# A minibinder for a WYL domain-containing protein

Let's begin with the surface our binder covers: a hydrophobic stretch of helices, loops and strands, edged with charged side chains. It belongs to a WYL domain-containing protein from Desulfonatronum thiosulfatophilum.

Target: MERSLGRLMAKLEACFPEGTLNKLRKIQTLFVSSEKFSKDYSDKEEIIEDLLDAMLQQKVCVIRYHAHGEDQINKFMVEPLHFFEHQGGLYAYVQVPKHGKIITLAVARIIELTVTAQKFDYPEGFELMNTLPWLSGVTTEDPMLVRIRFTRDQARYVKERRWAAEQIIVEEDDGSIILEMRTSGLWEIARWVISWGSDAEVLEPSDLKISLETEINKMNKLCSE

Starting binder, 63 residues: GFHFESSTDLAIFALVKLLLENGIDVDSPEVRSEVDEELSPELKERFNQIAVYLQEKFRRRRQ

This is the structural model for those sequences.
Amino acid sequence: MERSLGRLMAKLEACFPEGTLNKLRKIQTLFVSSEKFSKDYSDKEEIIEDLLDAMLQQKVCVIRYHAHGEDQINKFMVEPLHFFEHQGGLYAYVQVPKHGKIITLAVARIIELTVTAQKFDYPEGFELMNTLPWLSGVTTEDPMLVRIRFTRDQARYVKERRWAAEQIIVEEDDGSIILEMRTSGLWEIARWVISWGSDAEVLEPSDLKISLETEINKMNKLCSE
Amino acid sequence: GFHFESSTDLAIFALVKLLLENGIDVDSPEVRSEVDEELSPELKERFNQIAVYLQEKFRRRRQ
């Protein structure tokens, strides 16, 4: 949340009835990590407005969604939970009532959206900021222990942020740090680690190391040809 | 519709919509003094644009 916007919301709390404060808290938990979207959403203006309203009013939506990798449009019900920004694109966490799983949707792939009169409750124990999407693409997978060493050049930056709800920072004598956390989304974590280049080394788990090595070997072959 | 440029726009939009839905005048001295005090010039401009958009949208519903 932009800090000045958070202060404004706190000062305006007295203007709202008690039953509305939960909605204000939801707004306060919306994250902002980018100045502007890199995608153009001018053709999605009404979809974004309706989706935001459904999130705040806790109303079930019916969507038509263009799944990635297939030329197929799926129609299904969703319970919209929260927006997030990732790599310049707008995304939403949604719960699918049919099986109860929380999935990620790209707003750019929503073709149609209809807000229904059905209401839903937020999932029990869901913490909106505890499982950030850039570390995990799907929050319903069993978490694994991840340990990553960062060079001293990046140590301050890494310590300044929360990457997972429960994380431990271990400082090493040489100024490097080890970030320890429980999270999920093996491929998303690997891509995040790659983004640090030689400043990040995966210590655990071995599956993550193997996945990372495989991707680096593919990248090296492309550069060599 | 309103052109969203950032997730900050979404948060401001939600706040203004909530104020209006609860009958709170976004141009009242109480609201304006806090907006003017807390928001940067850039965010204040976005707030004002969103407020105009949503006030007009709510006005048309009453016609």

The binder's first helix lies along this surface. Its second faces the target's basic R7 and K11, and its third reaches the acidic E49. Every structure and binding effect here is computed, and none is measured. We compare each variant with the incumbent, the best design so far.

## N22→H

Should N22→H be adopted, the target is predicted to be held about equally tightly. At the end of the binder's first helix, either side chain touches target P17 and hydrogen-bonds to T20. The ring's extra contact with T20 seems to add little, and asparagine stays.

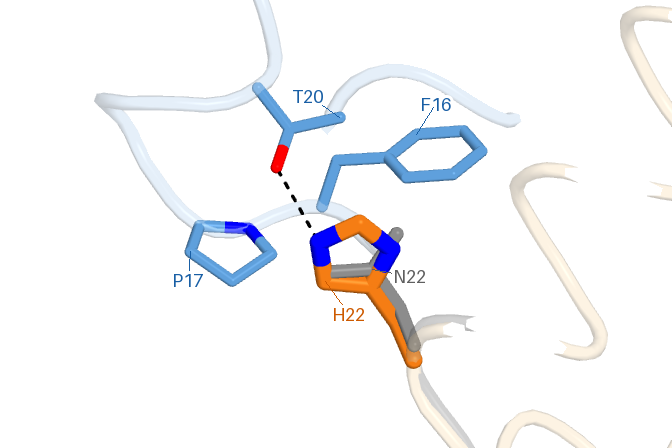
N22→H beside target F16, P17 and T20, with the old side chain gray, the new one orange and the target's residues blue. Only one of the repeated predictions is pictured each time, with dashes for its possible hydrogen bonds; the text counts only contacts that most of the models share.

## H3→N and E30→R

Scored against the target, H3→N with E30→R gives a predicted gain in affinity. In the binder's opening loop, asparagine still touches target S42 and adds a hydrogen bond to the backbone of Y41. In the second helix, arginine reaches target C15, where glutamate had no lasting contact. Either could be responsible, and both go forward.

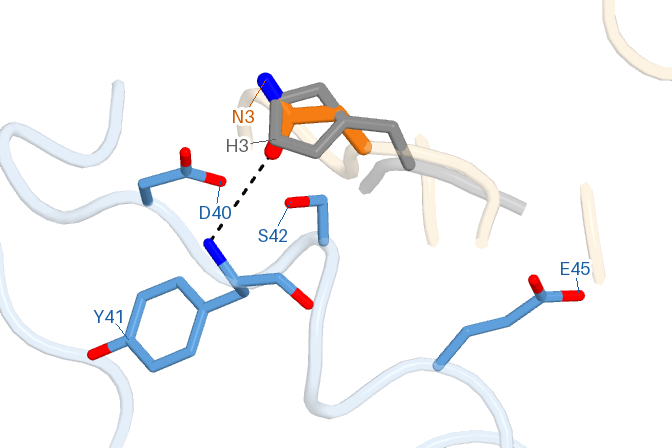
H3→N with target D40, Y41, S42 and E45.

## S7→T

S7→T, compared with the incumbent, is predicted to preserve affinity. At the start of the first helix, threonine gives up serine's hydrogen bonds to target E85, but gains one to the S34 backbone and touches F37. It looks like an even trade, so serine stays.

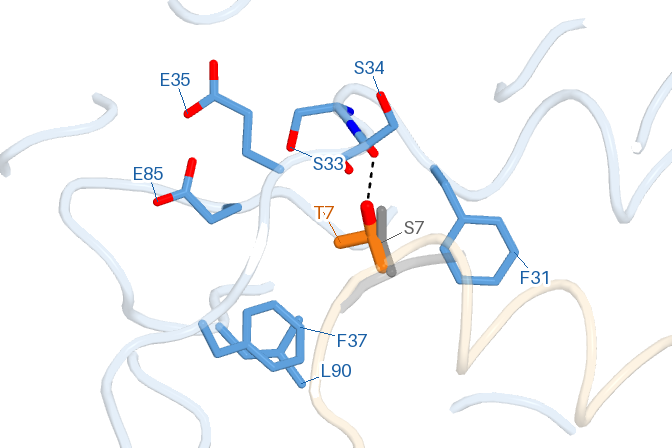
S7→T among target F31, S33, S34, F37 and E85.

## S7→T and E34→L

Against the incumbent, S7→T with E34→L likely ties on predicted binding. Threonine again exchanges target E85 for F37. In the second helix, leucine rests against target K11 and L12 much as glutamate did, while binder E37 loses its salt bridge to K11. Neither change is kept.

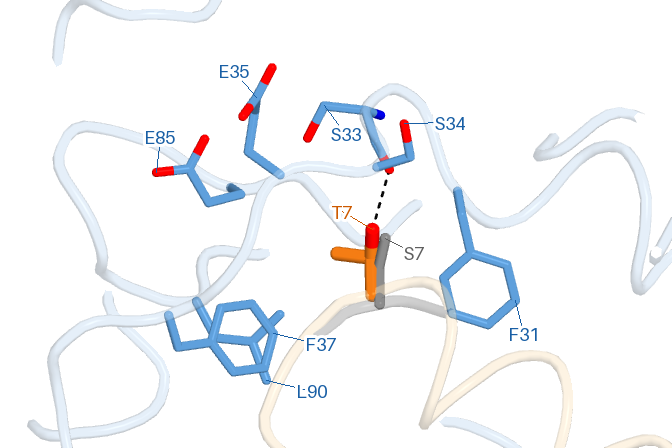
S7→T with target F31, S33, F37 and E85.

## R30→Y and E38→M

The expected effect of R30→Y with E38→M is that binding gets neither stronger nor weaker. Tyrosine keeps target C15, adds L12 and hydrogen-bonds to the K11 backbone. Methionine, further along the second helix, keeps target L8 but forfeits the salt bridges to R7 and K11. Gain and loss may cancel, and the incumbent stands.

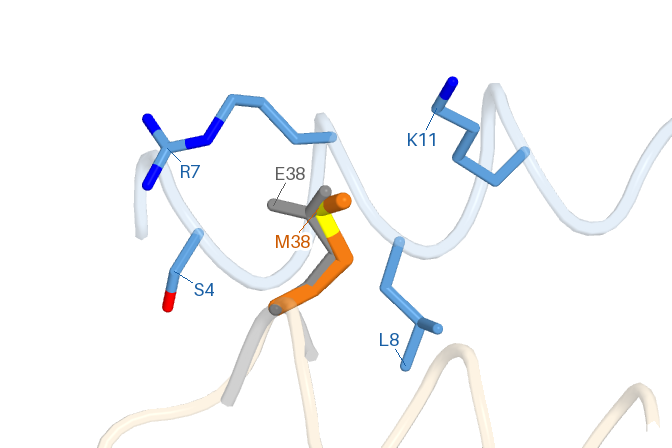
E38→M facing target R7, L8 and K11.

## L10→M, L19→E and V31→N

With L10→M, L19→E and V31→N, we expect the target to be held more weakly. In the first helix, methionine keeps leucine's hydrophobic partners and adds target L52, but glutamate loses target F16. Asparagine gives up valine's faint contact with target L12, and the binder shifts position. Putting a charge beside F16 is one plausible cost.

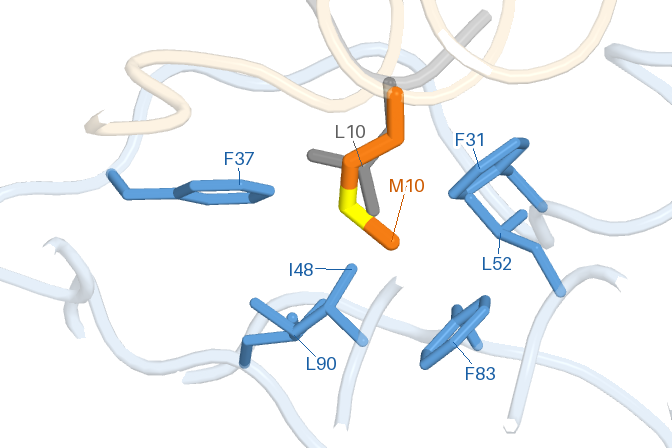
L10→M among target F31, F37, I48, L52, F83 and L90.

## Y53→H

For Y53→H, the computed result is a gain in affinity. In the third helix, both rings lie against target E45 and hydrogen-bond to it, so those contacts don't explain the gain. Perhaps the smaller ring lets its neighbours settle: binder F13 now touches E45, and binder R61 forms a salt bridge with target E46. Histidine joins the incumbent.

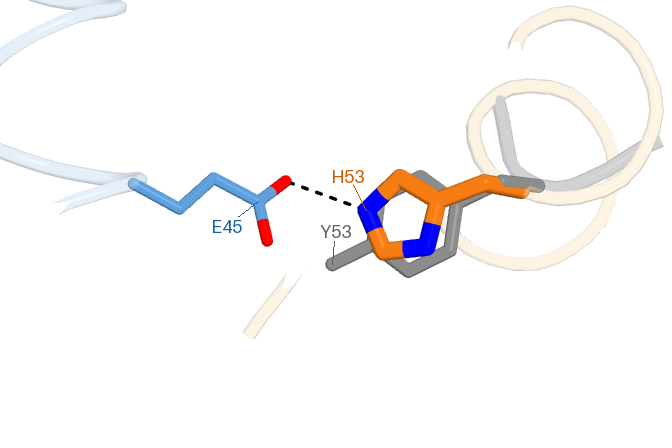
Y53→H beside target E45.

## R30→E and H53→Y

Together, R30→E and H53→Y are predicted to reduce affinity. Glutamate only grazes target L12 and C15, and lacks arginine's hydrogen bond to the K11 backbone. Tyrosine still engages target E45, but binder F13 no longer does. Undoing the histidine gain could be explanation enough, so the role of position 30 stays uncertain.

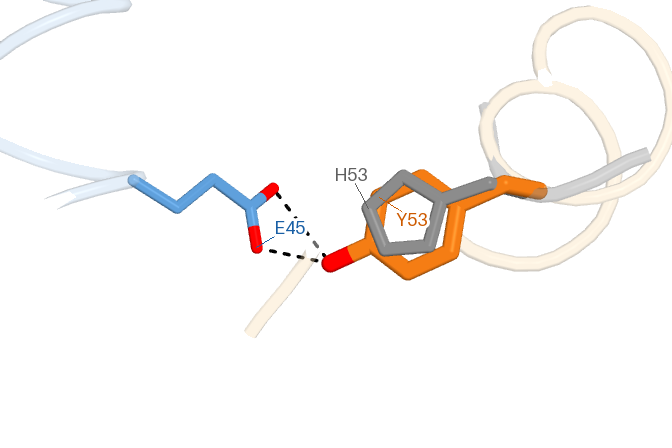
H53→Y beside target E45.

## S7→T, E34→L and R62→A

Against the incumbent, S7→T with E34→L and R62→A is predicted to win on binding. Threonine touches target F31 and F37 and hydrogen-bonds to the S33 and S34 backbones. Leucine stays against target K11 and L12, without glutamate's salt bridge. Position 62, near the binder's end, has no stable contact either way.

Remember that the first two changes tied earlier. The difference could be alanine or the presence of binder H53, and the contacts don't settle it. All three go forward.

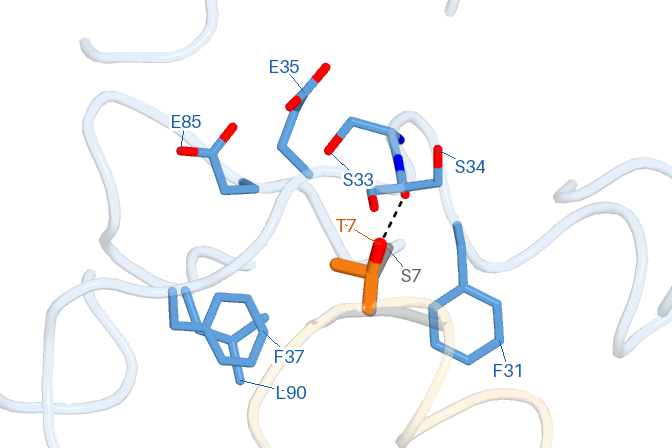
S7→T near target F31, S33, S34 and F37.

## A14→Y, I24→M and R30→Y

The predicted effect of A14→Y, I24→M and R30→Y is much weaker binding. In the first helix, alanine fits against target I27 and L52; tyrosine keeps I27 but trades L52 for L56, suggesting it is too bulky for that spot. Methionine, in the following loop, loses target F16, while position 30 still touches C15. Crowding and lost contact could both contribute.

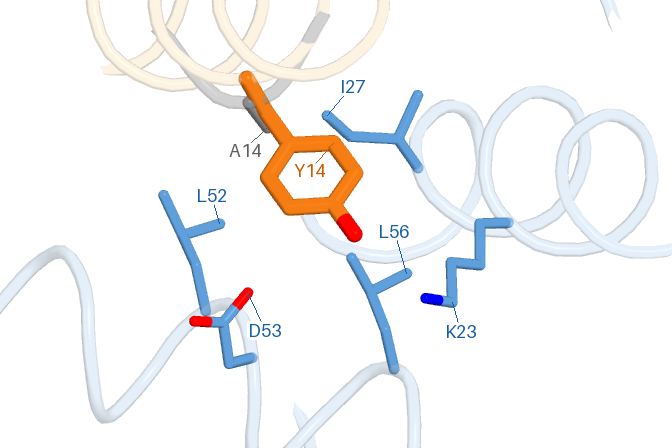
A14→Y among target I27, L52 and L56.

## S6→Q, L10→Y and L43→F

Should we adopt S6→Q, L10→Y and L43→F, the predicted hold on the target is far weaker. Glutamine keeps target K36, tyrosine adds L52 to leucine's partners, and phenylalanine, in the third helix, adds L5. These added contacts don't explain the loss, though a large ring and its hydroxyl may sit badly in the greasy pocket around binder position 10.

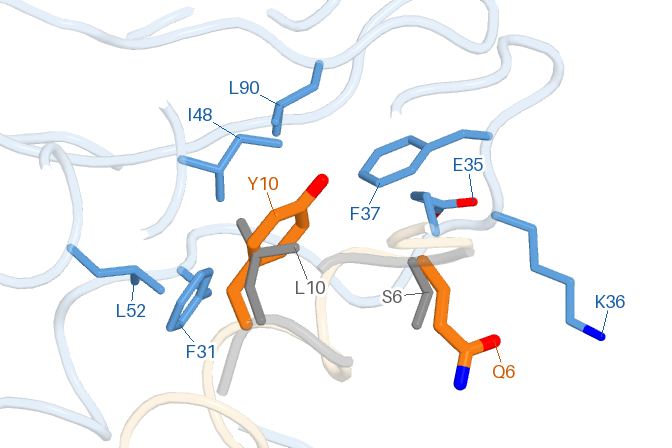
L10→Y and S6→Q with target F31, K36, F37, I48, L52 and L90.

## L10→R, A11→S and H53→Q

Scored against the target, L10→R, A11→S and H53→Q give a large predicted loss in affinity. The binder can't be placed reliably, so we know only the old contacts: leucine in its hydrophobic pocket, alanine against target M1 and F31, and histidine at E45. Burying arginine's charge is the natural suspect, but it isn't tested alone.

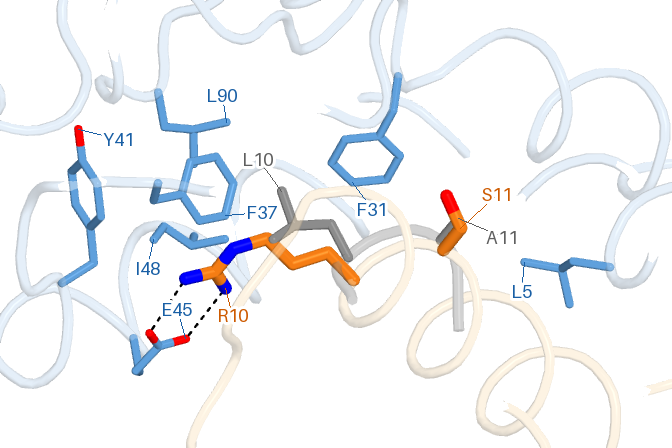
L10→R and A11→S with target L5, F31, F37, I48 and L90.

## F4→Y and L10→F

F4→Y with L10→F is predicted to reduce affinity. Tyrosine hydrogen-bonds to target E45 but leaves I48, and the binder's opening loop loses hydrogen bonds to Y41, S42 and E45. Phenylalanine at position 10 loses target F83. Either ring may be disturbing the fit.

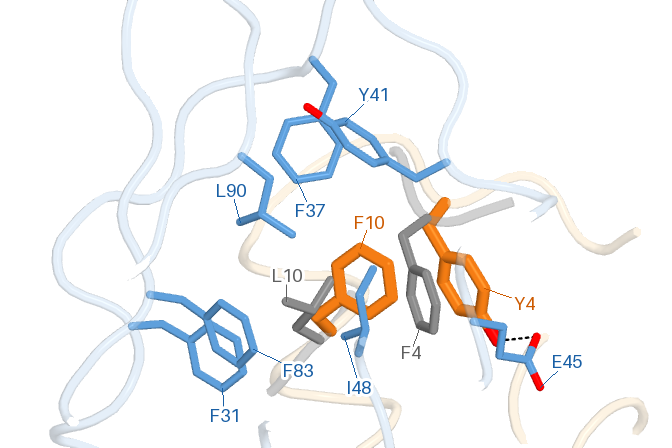
L10→F and F4→Y among target F31, Y41, E45, I48 and F83.

## F4→T and E38→Q

Against the incumbent, F4→T with E38→Q is expected to lose on binding by a wide margin. Phenylalanine lay against target E45 and I48, whereas threonine only brushes F37, Y41 and I48. Glutamine keeps target L8 and K11, but without a charge it loses the salt bridges to R7 and K11. Both losses may count.

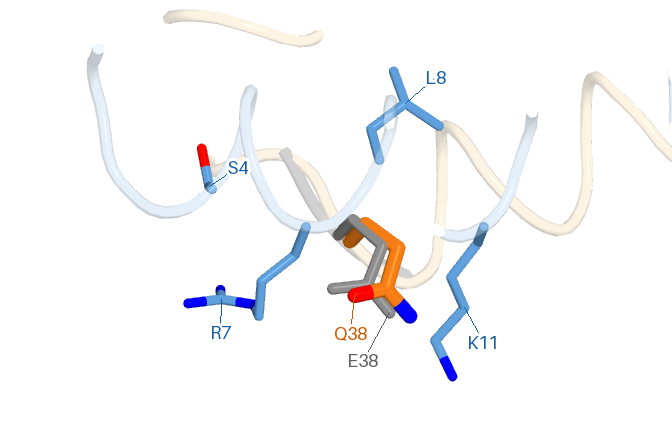
E38→Q facing target R7, L8 and K11.

## F4→V

The predicted effect of F4→V is weaker binding. Valine, too, makes only glancing contact with target F37, Y41 and I48, and binder G1 loses its backbone hydrogen bond to target S42. Because this change comes alone, we can infer that being hydrophobic isn't enough here: the ring's reach appears to matter.

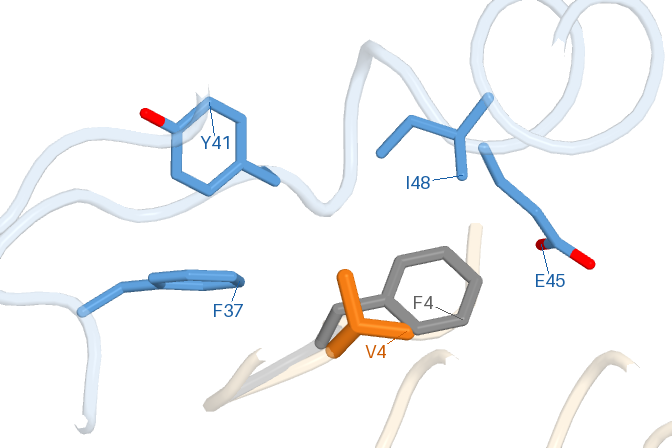
F4→V near target F37, Y41, E45 and I48.

## T7→S and R61→L

With T7→S and R61→L, the target is expected to be held more weakly. Serine returns to target E85, leaving F37 and the S33 and S34 backbones. Leucine, late in the third helix, loses arginine's salt bridge to target E49. Since serine and threonine tied earlier, that bridge is the likelier cost.

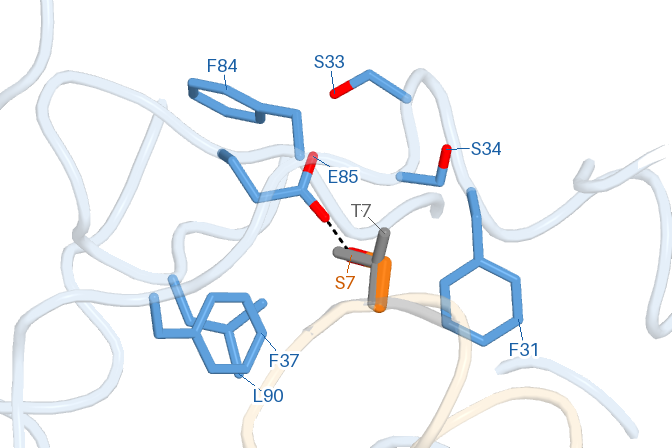
T7→S with target F31, S33, S34, F37 and E85.

## G1→H, F2→H and R30→M

For G1→H, F2→H and R30→M, the computed result is a large loss in affinity. The first histidine touches target S42 but lacks glycine's backbone hydrogen bond to it. Position 2 keeps its backbone bond to target E45, and methionine keeps C15. The loop may need glycine's flexibility, but these modest differences don't explain so large a drop.

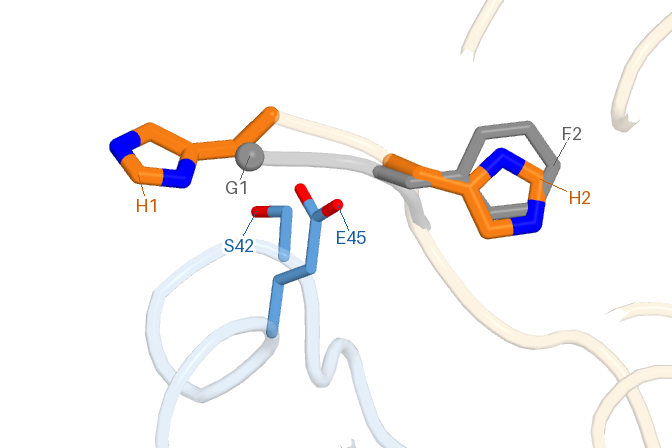
F2→H and G1→H beside target S42 and E45.

## S6→R, K17→F and E38→V

Compared with the incumbent, S6→R, K17→F and E38→V are predicted to reduce affinity. Arginine still touches target K36, placing like charges together. In the first helix, phenylalanine loses lysine's salt bridges to target E49 and D53, while valine loses those to R7 and K11. Poorer charge matching could explain it, though no single change is isolated.

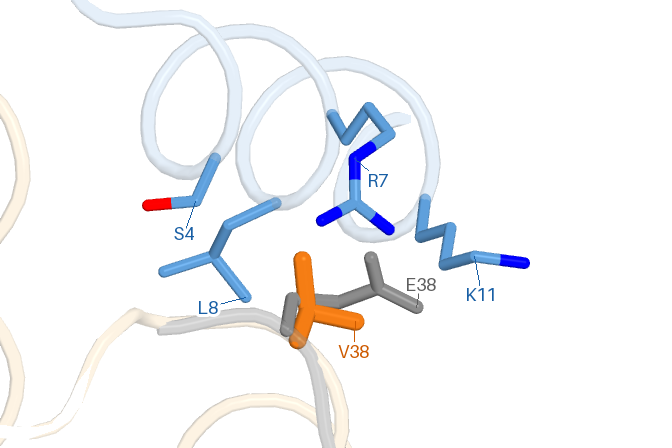
E38→V facing target R7, L8 and K11.

## What this target wants

Our best design carries H3→N, S7→T, E30→R, E34→L, Y53→H and R62→A. It is predicted to bind far better than the start, with a confidently modelled interface.

Final binder: GFNFESTTDLAIFALVKLLLENGIDVDSPRVRSLVDEELSPELKERFNQIAVHLQEKFRRRAQ

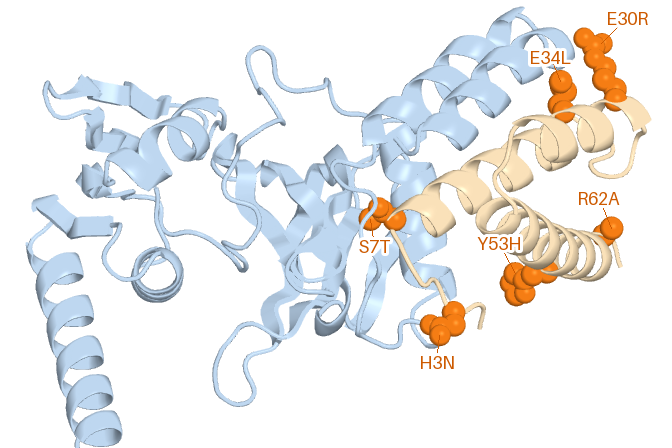
The final complex, with the target pale blue, the binder pale orange and the side chains that differ from the start as orange spheres.

The predictions favor a hydrophobic first helix with carefully sized side chains. Binder L10 sits among target F31, F37, I48, F83 and L90, little A14 fits against I27 and L52, and L18, L19 and I24 cover F16. Every variant replacing L10 or A14 is predicted to bind worse, though always alongside other changes.

In the binder's opening loop, the predictions favor phenylalanine at position 4, reaching target E45 and I48, with G1, N3 and T7 hydrogen-bonding to the target's backbone. In the third helix, they favor histidine over tyrosine at position 53.

Around the edge, they lean toward complementary charge: binder K17, K57 and R61 facing the acidic patch around target E49, and binder E38 facing target R7 and K11, although one variant lacking E38 ties. They argue against shrinking F4 and, more tentatively, against bulk at positions 10 and 14 or charges on the hydrophobic face.